The target was a MoaD/ThiS family protein from Alphaproteobacteria: MRSEQIPDAAPAVVARLPGLLVDLFPGAPRRVEVTAETVGQMIEALDARWPGMRDRLCDSRPAIRKHINVFVDGERATLETRLPPGQEVFILTAISGG

The starting binder was an antibody Fv, with heavy-chain and light-chain variable domains: VH: QVQLQESGPGLVKPSETLSLTCTVSGFPAIGYDDHWVRQAPGKGLEWLGVIYDTGETRYNTPFTSRLTISVDTSKNQFSLKLSSVTAADTAVYYCAREDFFDVFHWGQGTLVTVSS VL: EIVLTQSPDFQSVTPKEKVTITCRASQSVHTDLHWYQQKPDQSPKLLIKHASELLSGIPSRFSGSGSGTDFTLTINSLEAEDAATYYCQQLQGLPLTFGQGTKLEIK

Computed backbone of the complex, before any changes:
Amino acid sequence: MRSEQIPDAAPAVVARLPGLLVDLFPGAPRRVEVTAETVGQMIEALDARWPGMRDRLCDSRPAIRKHINVFVDGERATLETRLPPGQEVFILTAISGG
Amino acid sequence: QVQLQESGPGLVKPSETLSLTCTVSGFPAIGYDDHWVRQAPGKGLEWLGVIYDTGETRYNTPFTSRLTISVDTSKNQFSLKLSSVTAADTAVYYCAREDFFDVFHWGQGTLVTVSS
Amino acid sequence: EIVLTQSPDFQSVTPKEKVTITCRASQSVHTDLHWYQQKPDQSPKLLIKHASELLSGIPSRFSGSGSGTDFTLTINSLEAEDAATYYCQQLQGLPLTFGQGTKLEIK
């Protein structure tokens, strides 16, 4: 038996998309698995599948837009925030008054 | 402890405007999408529309010309106005707040009867 | 519009039996499907989110499965308090839609 050779799947992170973003990008599920090591890479992977998603989340500097919040482990993240395998990342597309 | 409570008149005359307010307590004031759903007596659930925390709205197709959903963040309230009502609009109206985990938190519902 | 079709519409069941309710979507909703229980004169109560995630406080006899277009709610050992109407809800596309409901009664 050859045996021991069962490759692990490459680890993914889970982007949790808000209802507005799913509405704007038909076919995008509320939970998206992507391969990414940072929030920035996650957003690039989302944009590759649904063109225009980066522009909704980031400005041209780039940075996450002022009214967009990305949460990792309950804390606000930046594009440089690192994502361990299996990490859930929550995206809020806008916060009124905040 | 999250609570939603619908308020408004229980009886509305045909051709007039149905107006309801949902008051929310026990939530932070940010990051939620607010929905209206109704249920005609003995029937299933019908989604009416949503107001996102951006202030943008989306309405179910049959209601696009008659429905307005609005929010008053200072009072932690959101509202429904449905114009030109008929007997077909008689239903229990529920407000619901959708949290970050896609969980809907429902009000108790209020019966609105459209009758002369 | 994504149509959700539940089966059966109605079922009269004996306590302790296993009950299975299905929900079929007219197009893929991935796992963006919730299950609700509604008793007379009450608001809907969320049982299961995202096809299979049981909410806190919901008895473990309830479970959900499926993805894409075919979903199942299972009650493994029915209790008398489970008599209610059950609805699926999809959150993949607007308008958000519900199944027509499945009414369970106790024999």

The site included a helical patch of the target (G19, L20, D23), a loop from G27 to R30, and strand residues R16, R31, F90 and L92. Numbering runs sequentially along each chain and follows no antibody scheme. All structures and binding outcomes here were computed from modelled interfaces, and none was measured.

## Trial 1: Heavy-chain position 33

Changing D to E at heavy-chain position 33 was predicted to preserve binding. In CDR-H1, D33 had only grazed target G19. The longer glutamate packed against G19 and hydrogen-bonded to the backbone of target G19 and L20, but heavy-chain E56 lost its packing against L20. Gain and loss may have cancelled, and the starting sequence remained the working design.

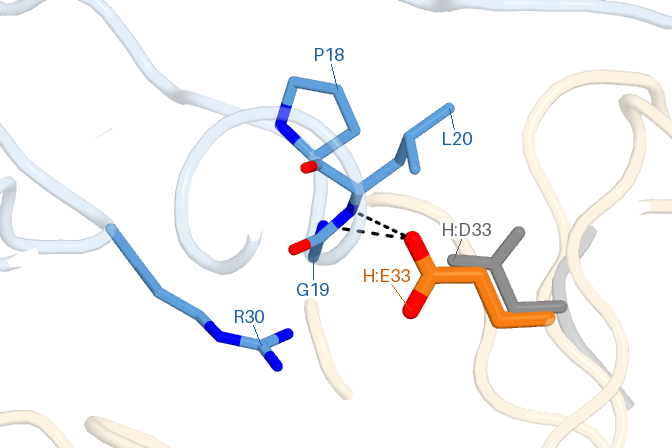
Heavy-chain D to E at position 33, with the old side chain gray, the new one orange, and target P18, G19, L20 and R30 blue. Throughout, dashed lines are the polar contacts of just the one model drawn; a bond that most other predictions lack is treated as absent in the text.

## Trial 2: Heavy-chain position 102

A binder carrying D to Q at heavy-chain position 102 fell far short of the working design in predicted binding. This CDR-H3 aspartate had formed a salt bridge with target R30. Neutral glutamine cannot supply that charge pairing, a plausible cause, although the variant gave no reliable pose to inspect. D102 stayed.

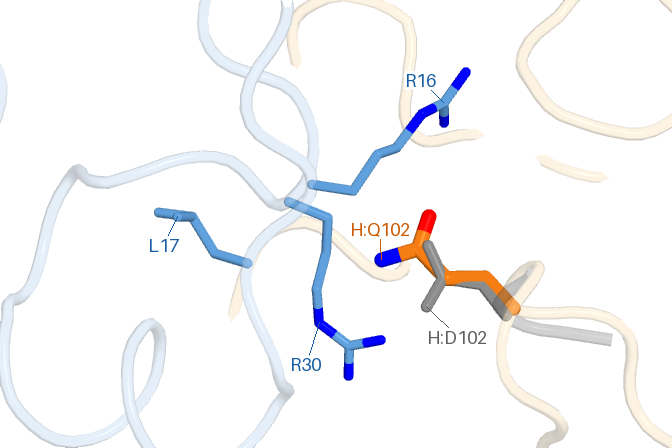
Heavy-chain D to Q at position 102, with target R16, L17 and R30.

## Trial 3: Heavy-chain position 52

With Y to L at heavy-chain position 52, predicted binding fell sharply. The CDR-H2 tyrosine had rested against target G19 and L20. Glycine leaves the backbone exposed, and a flat ring may cover that surface better than branched leucine. The variant could not be placed confidently and was dropped.

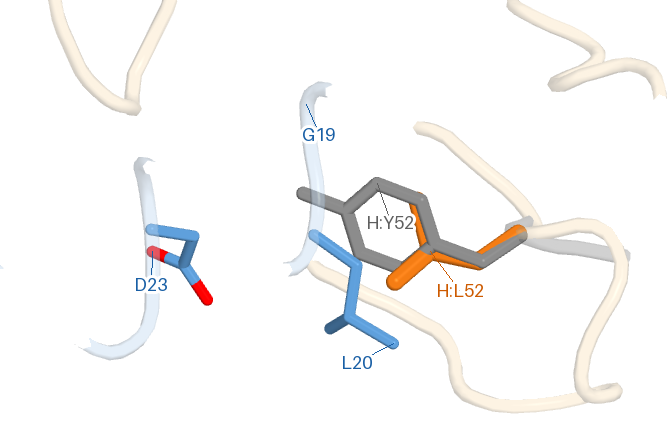
Heavy-chain Y to L at position 52, laid onto the earlier design's pose, with target G19, L20 and D23.

## Trial 4: Heavy-chain positions 33 and 53

Together, heavy-chain D to F at position 33 and D to S at position 53 were expected to weaken the complex greatly. D33 had brushed target G19, while D53, in CDR-H2, had lightly touched target A94 and S96. A bulky phenylalanine might crowd a spot where glutamate fitted, but with two changes and no dependable pose, the cause stayed open. Neither was kept.

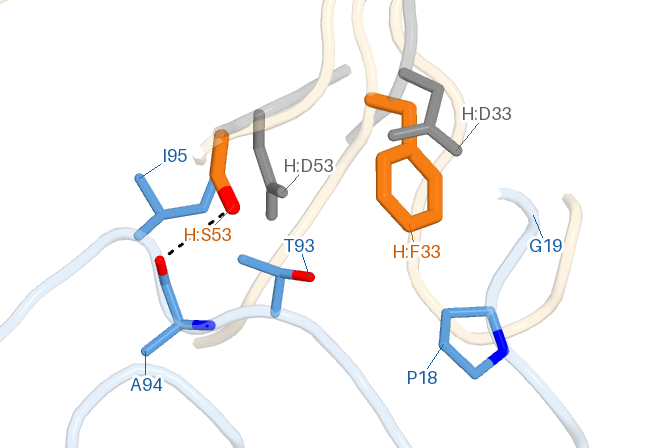
Heavy-chain D to F at position 33 and D to S at position 53, with target P18, G19, T93, A94 and I95.

## Trial 5: Heavy-chain position 102

The mutant with D to W at heavy-chain position 102 looked like a large step backward in the model. Tryptophan put a big, uncharged ring in place of the acid paired with target R30. Its position was uncertain, but the glutamine result suggested that lost charge mattered even without such bulk. The change was discarded.

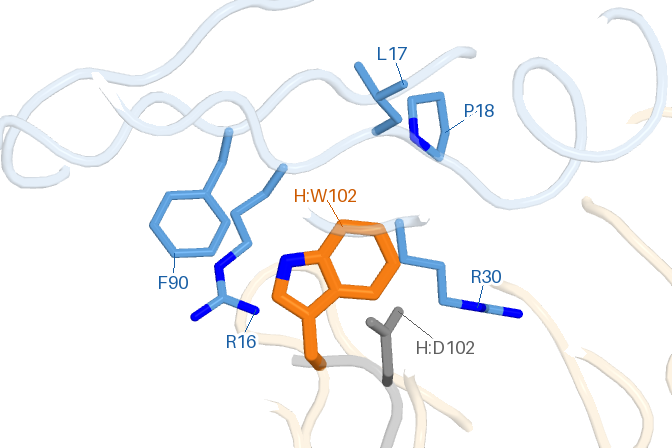
Heavy-chain D to W at position 102, with target R16, L17, P18, R30 and F90.

## Trial 6: Heavy-chain position 102

The variant with D to L at heavy-chain position 102 was predicted to bind far worse, and yielded no trustworthy pose. Leucine branches much as aspartate does but offers target R30 neither charge nor side-chain hydrogen bonds. Similar shape was apparently not enough, so D102 was retained.

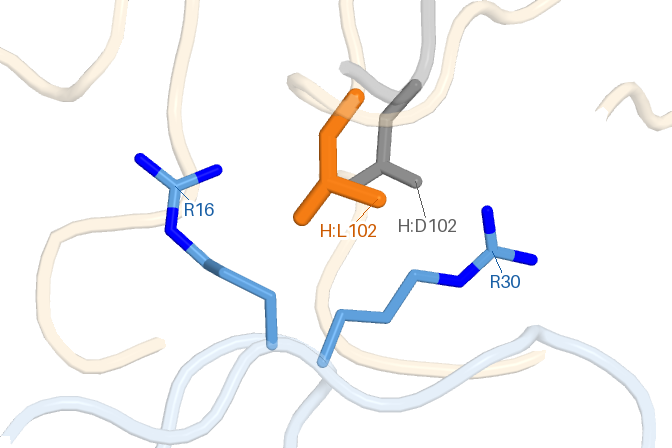
Heavy-chain D to L at position 102, with target R16 and R30.

## Trial 7: Light-chain position 32

Changing D to N at light-chain position 32 was predicted to impair binding severely. This CDR-L1 aspartate had packed against target R30 and hydrogen-bonded to its backbone. Asparagine has nearly the same size and can still hydrogen-bond, so the negative charge near target R30 and R31 may have been what counted. No clear pose emerged to confirm this, and D32 stayed.

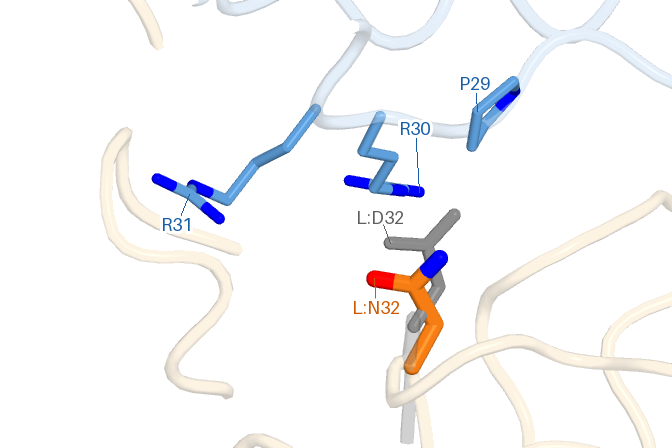
Light-chain D to N at position 32, with target P29, R30 and R31.

## Trial 8: Heavy-chain position 58 and light-chain position 92

A binder carrying R to Y at heavy-chain position 58 and Q to G at light-chain position 92 badly underperformed the working design in the model. R58, in CDR-H2, had formed a salt bridge with target D23, and Q92, in CDR-L3, a hydrogen bond to the backbone of target A28. Tyrosine removed a charge and glycine a whole side chain. Either could have hurt, and the new pose was unresolved. Both were dropped.

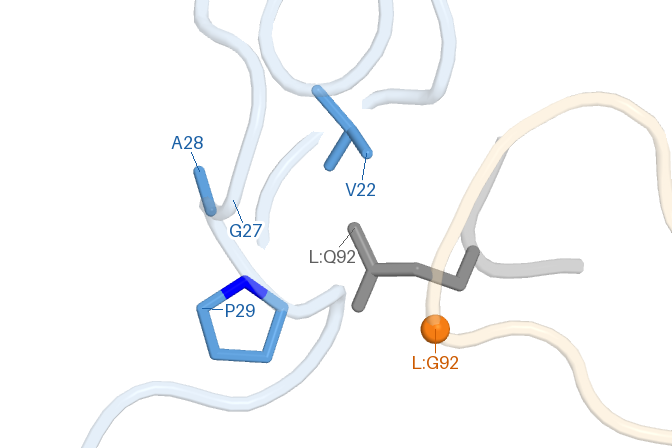
Light-chain Q to G at position 92, with target V22, G27, A28 and P29.

## Trial 9: Heavy-chain position 56

With E to V at heavy-chain position 56, predicted binding stayed about level. The CDR-H2 glutamate had lain against target L20, which the shorter valine scarcely reached. A hydrophobic side chain might seem a natural partner for leucine, but probably gains little without close contact. The working design kept E56.

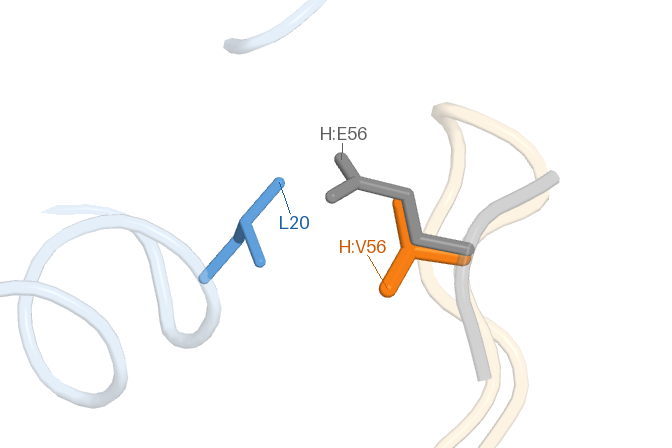
Heavy-chain E to V at position 56, with target L20.

## Trial 10: Heavy-chain positions 52 and 102

Heavy-chain Y to F at position 52, combined with D to S at position 102, was expected to weaken the complex. F52 still covered target G19 and L20, whereas S102 lost the salt bridge and only skimmed target R30. Heavy-chain I30 also came away from target I95, while light-chain H50 gained a hydrogen bond and light-chain E53 a salt bridge, both with target R16. Earlier trials made the missing aspartate the likelier cause, though this pair could not establish it. Neither change was kept.

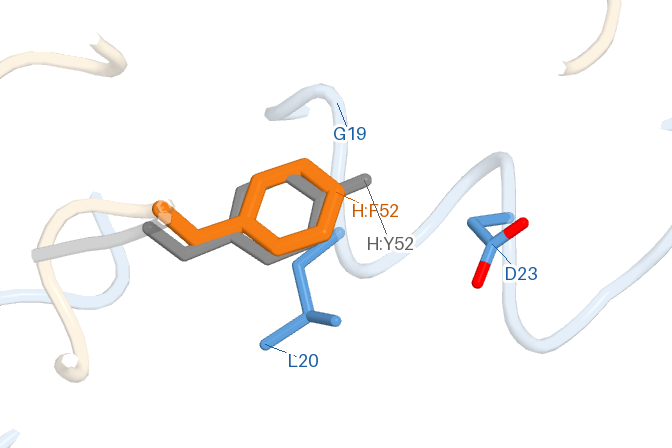
Heavy-chain Y to F at position 52, with target G19, L20 and D23.

## Trial 11: Heavy-chain position 101 and light-chain position 50

The mutant with F to W at heavy-chain position 101 and H to D at light-chain position 50 looked like a step backward in predicted binding. In CDR-H3, W101 packed against target F90 as phenylalanine had. In CDR-L2, D50 kept the packing against target R31 and added a salt bridge to it. Heavy-chain T54 gained contact with target T93, and heavy-chain D102 a salt bridge with target R16. These apparent gains did not explain the decline, and both changes were set aside.

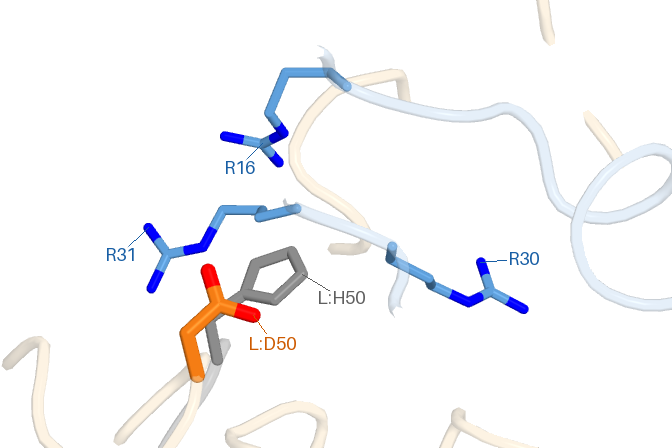
Light-chain H to D at position 50, with target R16, R30 and R31.

## Trial 12: Heavy-chain position 101

The variant with F to R at heavy-chain position 101 was predicted to bind better. Arginine, whose long stem and flat tip can lie against an aromatic ring, maintained the packing with target F90. However, it brought a positive charge near target R16, and light-chain H30 lost its hydrogen bond to the backbone of target G27. The contacts offered no clear reason for the gain. R101 entered the working design.

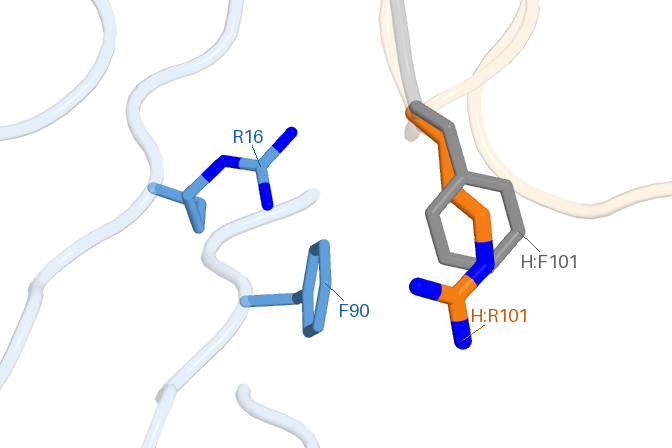
Heavy-chain F to R at position 101, with target R16 and F90.

## Trial 13: Heavy-chain positions 28 and 103

Adding heavy-chain P to S at position 28 and V to T at position 103 was predicted to enhance binding. Neither position, in CDR-H1 and CDR-H3 respectively, touched the target consistently before or after. Elsewhere, light-chain H30 regained its hydrogen bond to target G27, and light-chain K49 no longer sat close to the like-charged target R16. The more polar residues may have acted indirectly through loop shape, though their contributions could not be separated. Both were carried forward.

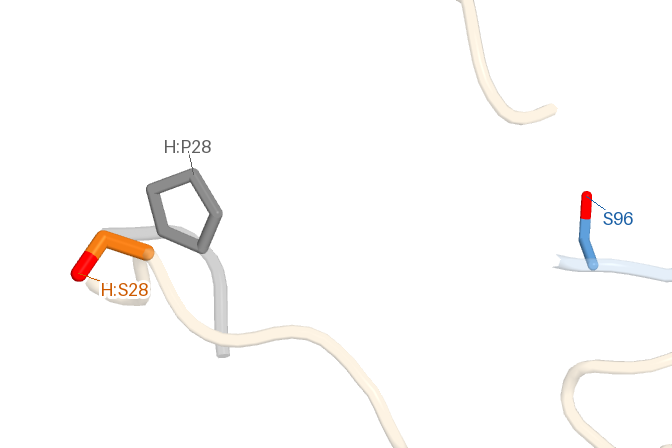
Heavy-chain P to S at position 28, with target S96.

## Trial 14: Light-chain position 96

With L to K at light-chain position 96, predicted binding rose. The CDR-L3 leucine had made no lasting target contact, but lysine reached target D23 and formed a salt bridge, while heavy-chain R58 lost its own. Heavy-chain Y52 gained packing and a hydrogen bond with D23, light-chain H50 settled against target R30, and heavy-chain R101 was no longer close to target R16. This rearrangement apparently outweighed having lysine near the positive R30. K96 joined the working design.

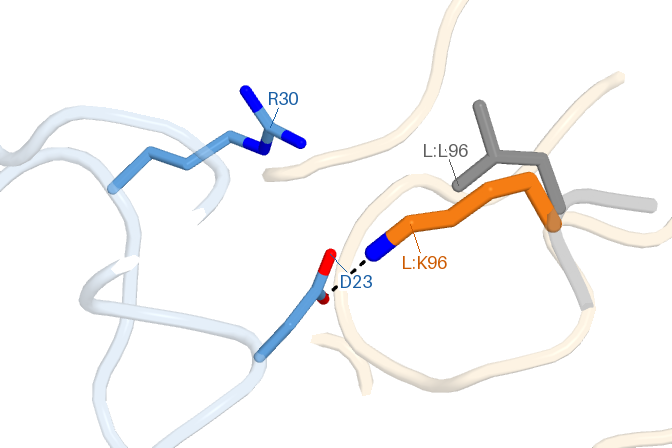
Light-chain L to K at position 96, with target D23 and R30.

## Trial 15: Heavy-chain position 56

E to D at heavy-chain position 56 was expected to leave binding essentially unchanged. In the working design, E56 both packed against target L20 and formed a salt bridge with target R56. The shorter aspartate lost the bridge and only brushed L20. As with valine, this suggested that the position contributed little on balance. E56 stayed.

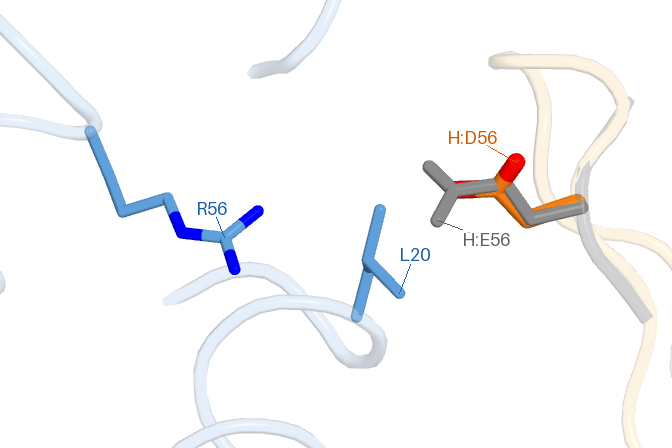
Heavy-chain E to D at position 56, with target L20 and R56.

## The resulting design

The best design overall came from trial 14: VH: QVQLQESGPGLVKPSETLSLTCTVSGFSAIGYDDHWVRQAPGKGLEWLGVIYDTGETRYNTPFTSRLTISVDTSKNQFSLKLSSVTAADTAVYYCAREDFRDTFHWGQGTLVTVSS VL: EIVLTQSPDFQSVTPKEKVTITCRASQSVHTDLHWYQQKPDQSPKLLIKHASELLSGIPSRFSGSGSGTDFTLTINSLEAEDAATYYCQQLQGLPKTFGQGTKLEIK

It carried heavy-chain S28, R101 and T103 together with light-chain K96. It was predicted to bind far better than the start, with a confidently modelled interface.

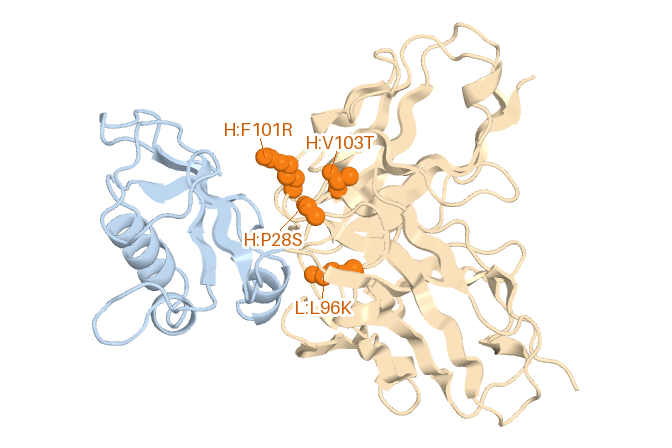
The whole final complex, with the target pale blue, the binder pale orange, and side chains that differ from the start as orange spheres.

## What this target wants

The predictions favored acidic side chains around target R30: heavy-chain E98 and D102 formed salt bridges with it, and light-chain D32 held its backbone. Light-chain E53 paired with neighboring target R31. Of these acids, only D102 and D32 were varied, and every variant lacking either fared worse.

At the helix, the model favored an aromatic ring at heavy-chain position 52 over target G19 and L20, and a lysine at light-chain position 96 to reach target D23. On the strand, heavy-chain F100 covered target F90 and L92, while arginine was preferred to phenylalanine at heavy-chain position 101. Heavy-chain S28 and T103 helped as a pair without steady target contact, and heavy-chain position 56 tolerated both substitutions tried.

The predictions argued most clearly against neutralizing heavy-chain D102 or light-chain D32, even with a similarly shaped residue, and against trading the ring of heavy-chain Y52 for leucine.